# Fitting a nanobody to an acidic face of a Rieske protein

How does a binder grip a surface covered in carboxylates? Glutamate and aspartate are well hydrated, so covering them carries a cost that hydrogen bonds, salt bridges and packing must repay. This is the problem posed by our site on a Rieske 2Fe-2S domain-containing protein from Betaproteobacteria, where acidic side chains mingle with nonpolar ones. All structures and binding effects described here are computed, and none has been checked by experiment.

Target sequence: MPWKKVCSLNDLEKDQIAEFDVQGVLVAVVRGENQPVVIPPMCPHLEEPLCEGVCDGRTLTCHKHLWQWDLETGNPMGLAQKPLKRYDSKVEGDTLFALIDQEILYDYE

Starting nanobody: QVQLQESGGGLVQAGGSLRLSCAASGRTDSLRQMGWFRQAPGKEREFVAAVSWYGVKIVYADSVKGRFTISRDNAKNTVFLQMNSLKPEDTAVYYCAGKRLFSGKLGEEEFDYWGKGTQVTVSS

This is the structural model for those sequences.
Amino acid sequence: MPWKKVCSLNDLEKDQIAEFDVQGVLVAVVRGENQPVVIPPMCPHLEEPLCEGVCDGRTLTCHKHLWQWDLETGNPMGLAQKPLKRYDSKVEGDTLFALIDQEILYDYE
Amino acid sequence: QVQLQESGGGLVQAGGSLRLSCAASGRTDSLRQMGWFRQAPGKEREFVAAVSWYGVKIVYADSVKGRFTISRDNAKNTVFLQMNSLKPEDTAVYYCAGKRLFSGKLGEEEFDYWGKGTQVTVSS
């Protein structure tokens, strides 16, 4: 399975949402109070960039319709009706890797 | 490819105002962040302001907070910089810049696209 380098941990601050190009696949990385989470860059609800949203340590909130997710589990919270899909990730030394076989996409009808 | 074109520069008295515009063309759907930098003669180019593509996240340099306002018009792919209470030290060439990837890093090396600049001169 293709583990790919996403970024250095030094590129991330708490509650920061940042985007990275991982060999042609765009991802967002969110660093809450726990380990960084690697996710598709767009909201599960609508094709809106999650980088415009906010993280409060544990919860990611999309800017458009304020859908929310638990970062550690991807479980929907509040108004959200779809889970937040995530790439498997791991940290080795100071480097964040993600398991990216295929780009994760949402179906928006 | 994204092309950026600034306009609105000119000569203005201290205490006056100017509004800069930056029109983006080409593959503008690849932009996540836009901003303004400036370079005075004999100085390094410095960050002024940045705004996320949908306008939700805004950052200003301390030297311009409360005087400058950055905004976007996505219908026209345009970023504006409203500059009020101008001072002679605001005299510089102002550059529009764009980033493909959103981040909190706002050094000039983080920006992928640059306009040619527009001169702003503030007389005392």

Residues are numbered sequentially along each chain, without an antibody numbering scheme.

The nanobody uses all three binding loops. CDR1 reaches target Glu19, CDR2 lies around target Glu52, and CDR3 follows the target strand from Gln16 to Asp21. Each step mutates the current lead, the best design so far, beginning with this nanobody.

## 1. Ser103Met

Binder Ser103, in CDR3, only grazes target Ala18. Replacing it with methionine is predicted to impair binding, so serine stays. The longer side chain reaches target Phe20, but that contact apparently does not repay the cost of accommodating it.

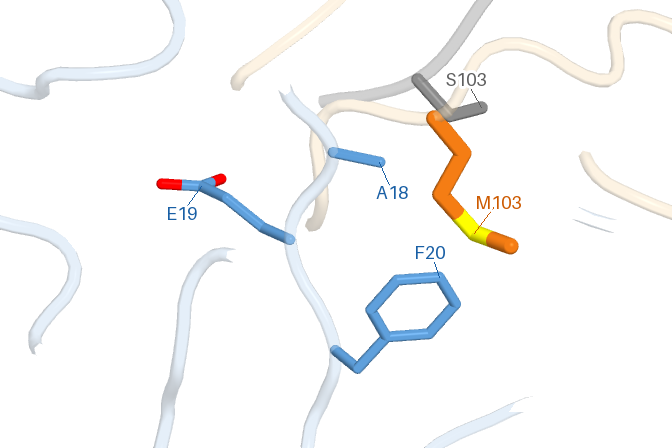
Ser103Met, with the old side chain in gray, the new one in orange, and target Ala18, Glu19 and Phe20 in blue. Dashes in these pictures mark polar contacts in a single prediction; some don't hold up in repeat predictions, and the text doesn't count them.

## 2. Tyr54Glu and Leu101His

In CDR2, Tyr54 rests against target Pro49 and Glu52, making a backbone hydrogen bond to the latter. In CDR3, Leu101 covers target Glu19, Phe20 and Asp21. Together, Tyr54Glu and Leu101His are predicted to impair binding, and neither is kept.

Glu54 retains the backbone bond but puts a negative charge near target Glu48. His101 touches target Glu19 and Leu26, leaving Phe20 and Asp21. Binder Arg100 also loses its salt bridge to Asp21, and binder Arg32 its contact with Pro49. Charge repulsion and poorer packing could both contribute.

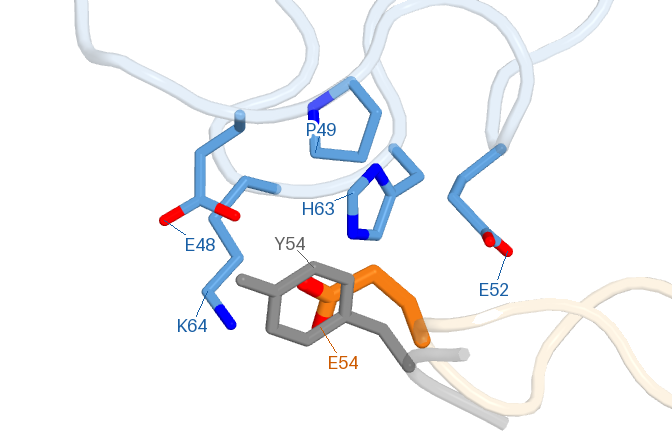
Tyr54Glu among target Glu48, Pro49, Glu52 and His63.

## 3. Phe102Val

Phe102 in CDR3 lies against target Ile17, Glu19 and Cys51, and its backbone pairs with that of Glu19. Valine here is predicted to impair binding severely, and the current lead stands. The variant cannot be placed reliably on the target. Valine is probably too short to fill the space the ring occupied.

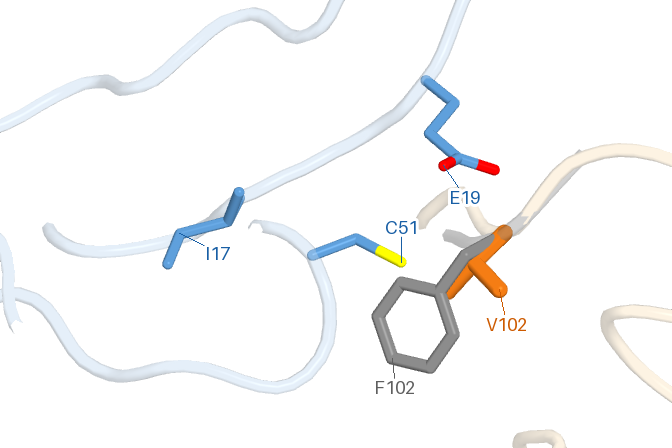
Phe102Val beside target Ile17, Glu19 and Cys51.

## 4. Arg32Tyr and Gly104Thr

Arg32 in CDR1 forms a salt bridge with target Glu19 and touches Pro49, while Gly104 in CDR3 just brushes target Gln16. Changing them to tyrosine and threonine is predicted to impair binding greatly, so both mutations are dropped. No dependable binding geometry emerges. Loss of the salt bridge is a plausible cause, although this step cannot separate the mutations.

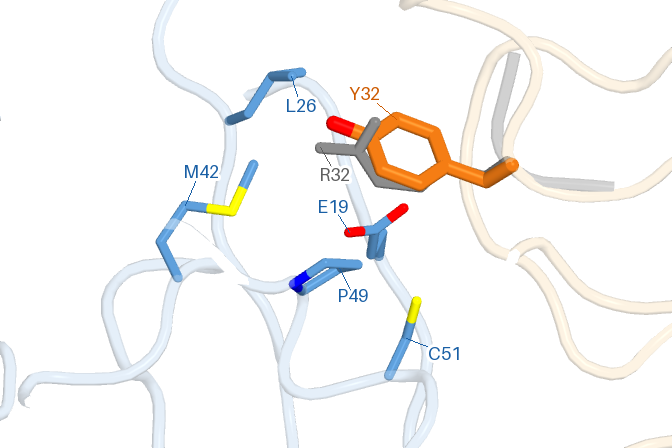
Arg32Tyr overlaid on the earlier design's pose, near target Glu19, Met42 and Pro49.

## 5. Tyr54His

Histidine now replaces binder Tyr54, whose ring lies on target Pro49 and Glu52. Predicted binding is essentially unchanged, and the current lead keeps tyrosine. His54 holds on to Glu52, gains a hydrogen bond to target Glu48 and touches His63, but leaves Pro49. The gains and the loss may roughly cancel.

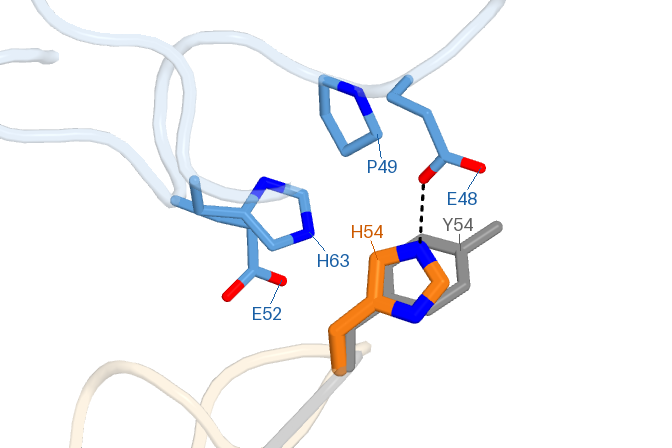
Tyr54His with target Glu48, Pro49, Glu52 and His63.

## 6. Arg32Tyr

This time binder Arg32, the salt-bridge partner of target Glu19, becomes tyrosine with no accompanying change. The mutation is predicted to impair binding severely and is discarded. The complex is too uncertain for new contacts to be read, but a neutral, rigid ring presumably cannot replace arginine's charge and reach. Arg32Tyr could therefore account for step 4, leaving the effect of Gly104Thr unknown.

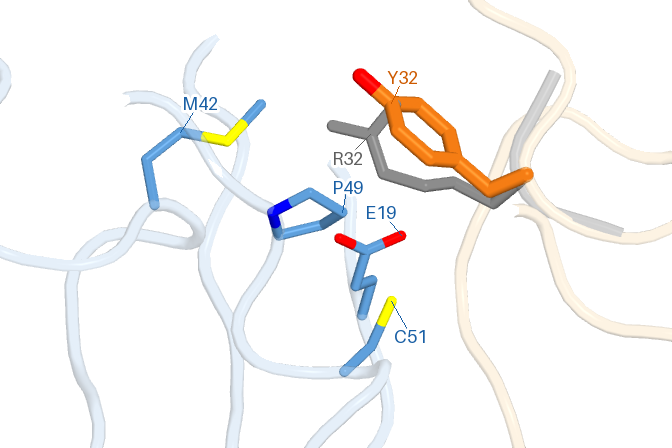
Arg32Tyr laid onto the earlier design's pose, with target Glu19, Met42, Pro49 and Cys51.

## 7. Arg32Tyr and Phe102Leu

Both binder residues being replaced contact target Glu19: Arg32 through its salt bridge, and Phe102 through packing and backbone bonding. The double mutation is predicted to impair binding greatly, leaving the current lead in place. It yields no trustworthy pose. Since Arg32Tyr alone does the same, we learn only that leucine fails to rescue it.

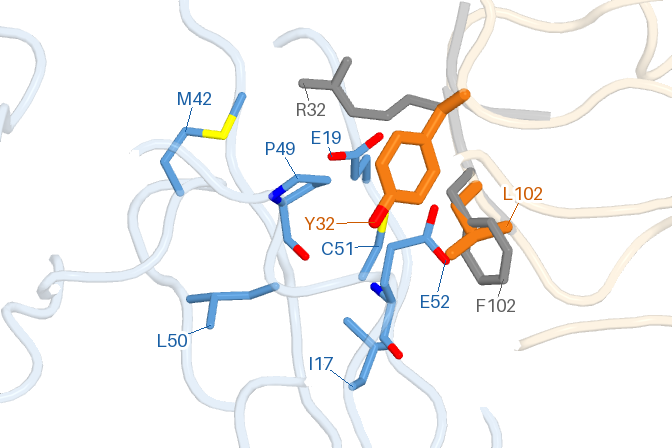
Phe102Leu and Arg32Tyr superimposed on the earlier design's pose, around target Ile17, Glu19, Pro49 and Cys51.

## 8. Tyr54Trp and Gly104Glu

Binder Tyr54, on target Pro49 and Glu52, becomes tryptophan, and binder Gly104, at the edge of target Gln16, becomes glutamate. This pair is predicted to improve binding, and both mutations enter the current lead.

Trp54 preserves tyrosine's contacts and adds a hydrogen bond to target Glu48. Unlike histidine, it reaches that carboxylate without giving up Pro49. Meanwhile, Glu104 settles against Gln16. Either mutation, or both, could supply the gain.

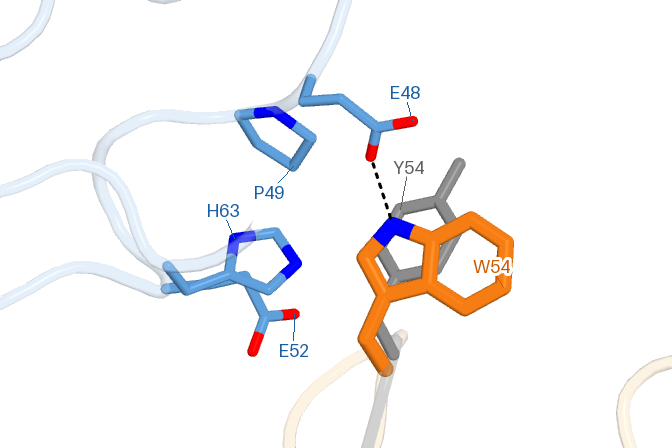
Tyr54Trp next to target Glu48, Pro49, Glu52 and His63.

## 9. Ser103Thr

Threonine adds a methyl group to binder Ser103, which lightly touches target Ala18. This is predicted to impair binding sharply, and serine is retained. Thr103 makes only glancing contact with target Ala18 and Glu19, which does not explain so large an effect. Branching close to the backbone may disturb the loop beside binder Phe102.

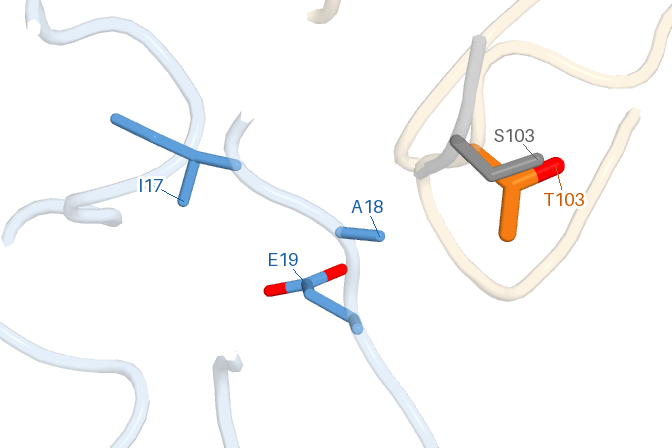
Ser103Thr alongside target Ile17, Ala18 and Glu19.

## 10. Ser103Leu

The same binder serine, near target Ala18, now becomes leucine. The change is predicted to impair binding greatly and is set aside. Like methionine, leucine gains contact with target Phe20. All three larger residues fare worse than serine, suggesting that the loop needs a small side chain here, or serine in particular. An added contact need not be a net gain.

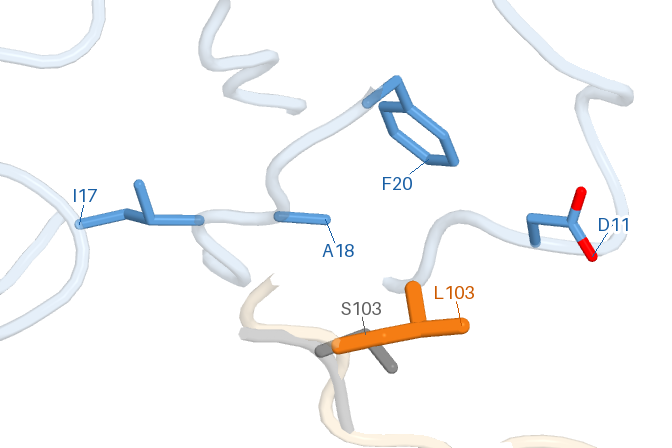
Ser103Leu with target Asp11, Ile17, Ala18 and Phe20.

## 11. Trp54Arg

Binder Trp54 hydrogen-bonds to target Glu48 and rests on Pro49 and Glu52. Arginine in its place is predicted to improve binding, so the current lead now carries Arg54 and Glu104.

Arg54 forms a salt bridge with Glu48, keeps the backbone bond to Glu52, and lies along target Pro49, Glu52 and His63. Nearby, binder Trp53 gains contact with target Met42, and binder Val56 gains a backbone hydrogen bond to Glu52. Arginine probably suits this acidic patch because its aliphatic stem preserves packing while its tip supplies the opposite charge.

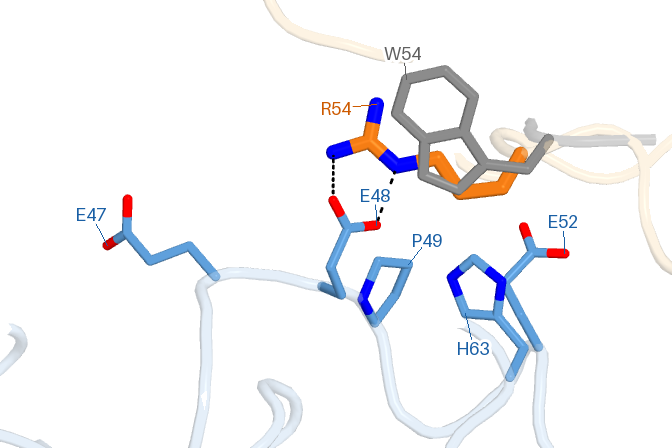
Trp54Arg among target Glu47, Glu48, Pro49, Glu52 and His63.

## 12. Gly55Leu and Glu104Asp

Gly55 in CDR2 skims target Glu52, while binder Glu104 leans on target Gln16. Substituting leucine and aspartate, respectively, is predicted to impair binding severely, and neither is adopted. The modeled arrangement is unreliable. Leucine may distort a turn that relies on glycine's backbone freedom, or the shorter aspartate may lose Gln16.

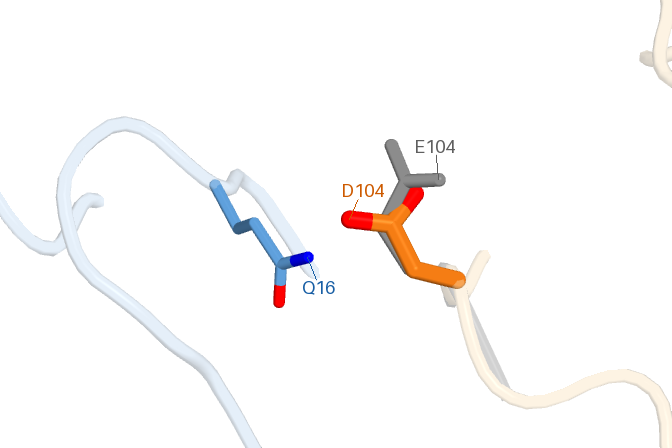
Glu104Asp overlaid on the earlier design's pose, beside target Gln16.

## 13. Leu101Ile

In the current lead, Leu101 spans target Glu19, Phe20, Asp21 and Leu26. Its isomer isoleucine is predicted to impair binding greatly, so leucine remains. Ile101 keeps only the Glu19 contact. Its binder neighbors lose packing too: Arg100 against target Asp21, and Phe102 against target Ile17. Moving the branch toward the backbone seems to unseat this stretch of CDR3, even with size and hydrophobicity nearly constant.

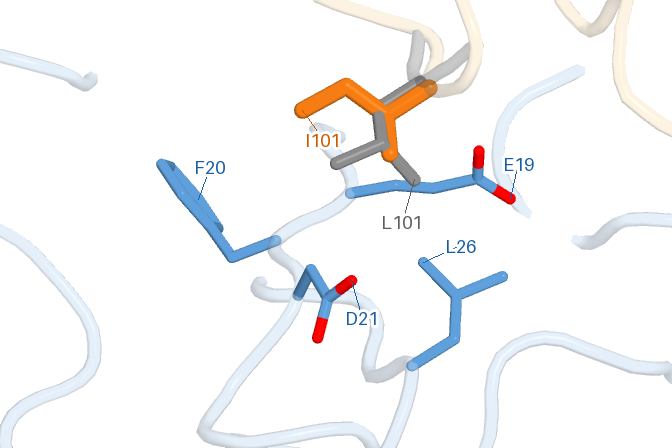
Leu101Ile facing target Glu19, Phe20, Asp21 and Leu26.

## 14. Trp53Met and Gly55Leu

Both mutations fall in CDR2. Trp53 covers target Met42 and Pro49 and makes a backbone hydrogen bond to Glu52, which Gly55 scarcely contacts. The combination is predicted to impair binding severely and is not carried forward. No credible pose is available to inspect. Gly55Leu is shared with step 12 and is thus a suspect, but it is never tested alone, and losing the tryptophan ring could also matter.

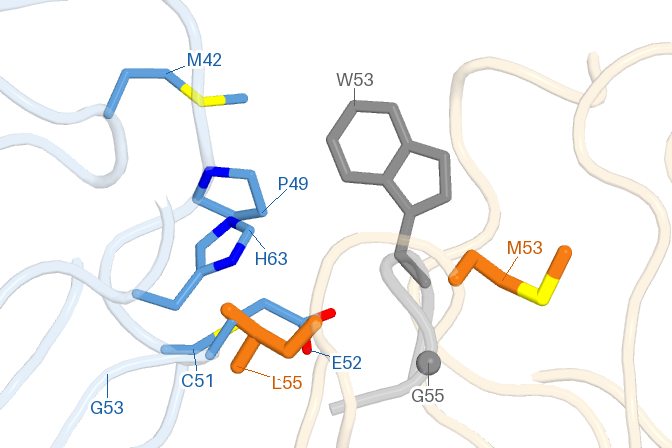
Gly55Leu and Trp53Met laid onto the earlier design's pose, near target Met42, Pro49 and Glu52.

## 15. Lys57Arg and Arg100Lys

Lys57 in CDR2 hydrogen-bonds to the backbone of target Cys51 and Gly53 and touches Glu52. Arg100 in CDR3 forms a salt bridge with target Asp21. Swapping the two residue types is predicted to impair binding, and the current lead is unchanged.

Arg57 reproduces lysine's contacts, whereas Lys100 has no lasting hold on the target. Position 100 is therefore the likelier cause, perhaps because lysine lacks arginine's reach and broad hydrogen-bonding tip.

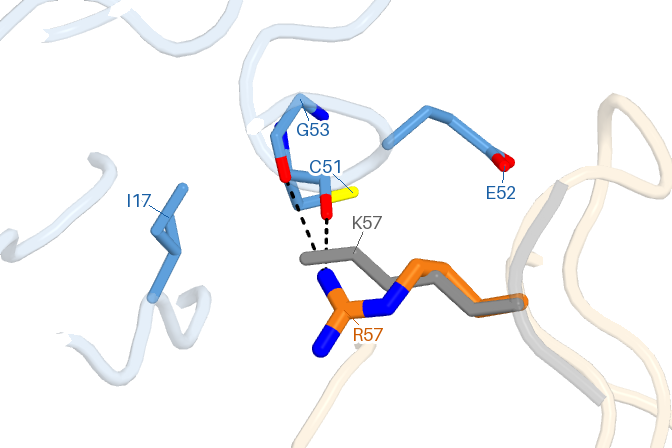
Lys57Arg with target Ile17, Cys51, Glu52 and Gly53.

## 16. Arg32Tyr and Phe102Trp

Tyrosine replaces binder Arg32, paired with target Glu19, while tryptophan replaces binder Phe102, seated among target Ile17, Glu19 and Cys51. These mutations are predicted to impair binding greatly, and both are rejected. As with every Arg32Tyr variant, the placement is uncertain. The missing salt bridge may be explanation enough, so tryptophan cannot be judged separately.

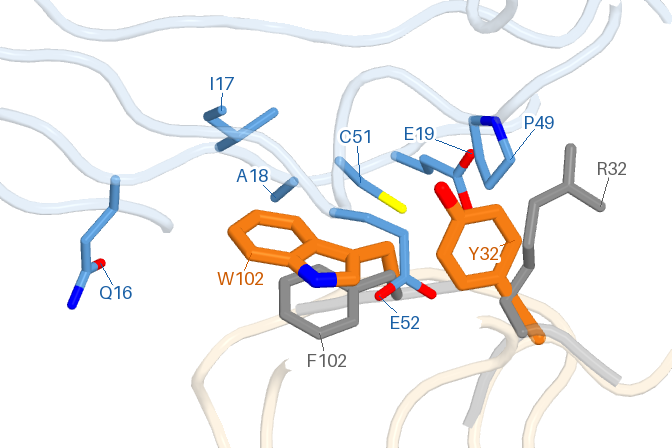
Phe102Trp and Arg32Tyr superimposed on the earlier design's pose, with target Ile17, Glu19, Pro49 and Cys51.

## The resulting design

The best design overall comes from step 11. It differs from the starting nanobody by Tyr54Arg and Gly104Glu, which together are predicted to improve binding greatly, and its interface is modeled with confidence.

Final sequence: QVQLQESGGGLVQAGGSLRLSCAASGRTDSLRQMGWFRQAPGKEREFVAAVSWRGVKIVYADSVKGRFTISRDNAKNTVFLQMNSLKPEDTAVYYCAGKRLFSEKLGEEEFDYWGKGTQVTVSS

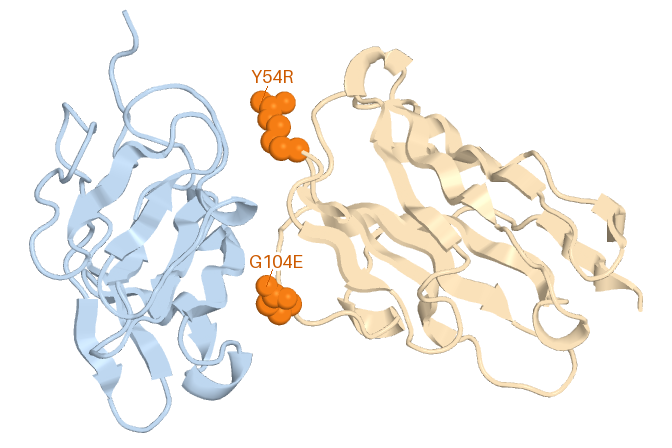
The whole final complex, with the target in pale blue, the binder in pale orange, and the Tyr54Arg and Gly104Glu side chains as orange spheres.

## What this target wants from a binder

The predictions favor positive side chains placed against particular carboxylates: binder Arg32 at target Glu19, Arg54 at Glu48, and Arg100 at Asp21. Binder Lys105 also pairs with target Asp11, though it is never varied. Position 54 does best with a residue that combines positive charge with packing on target Pro49. At position 104, facing neutral target Gln16, glutamate is compatible, but its own contribution is unresolved.

Along the target strand, the models favor a close nonpolar fit, with leucine at binder position 101 and phenylalanine at 102, followed by a small serine at 103. Around target Glu52, they retain hydrogen bonds from binder Ser52, Trp53, Arg54, Val56 and Lys57.

The predictions argue against tyrosine at binder position 32, isoleucine at 101, valine at 102 and larger residues at 103. Glutamate at 54, leucine at 55 and lysine at 100 also look unfavorable, although that evidence comes only from paired mutations. On this surface, the favored side chains match both the local charge and the local shape.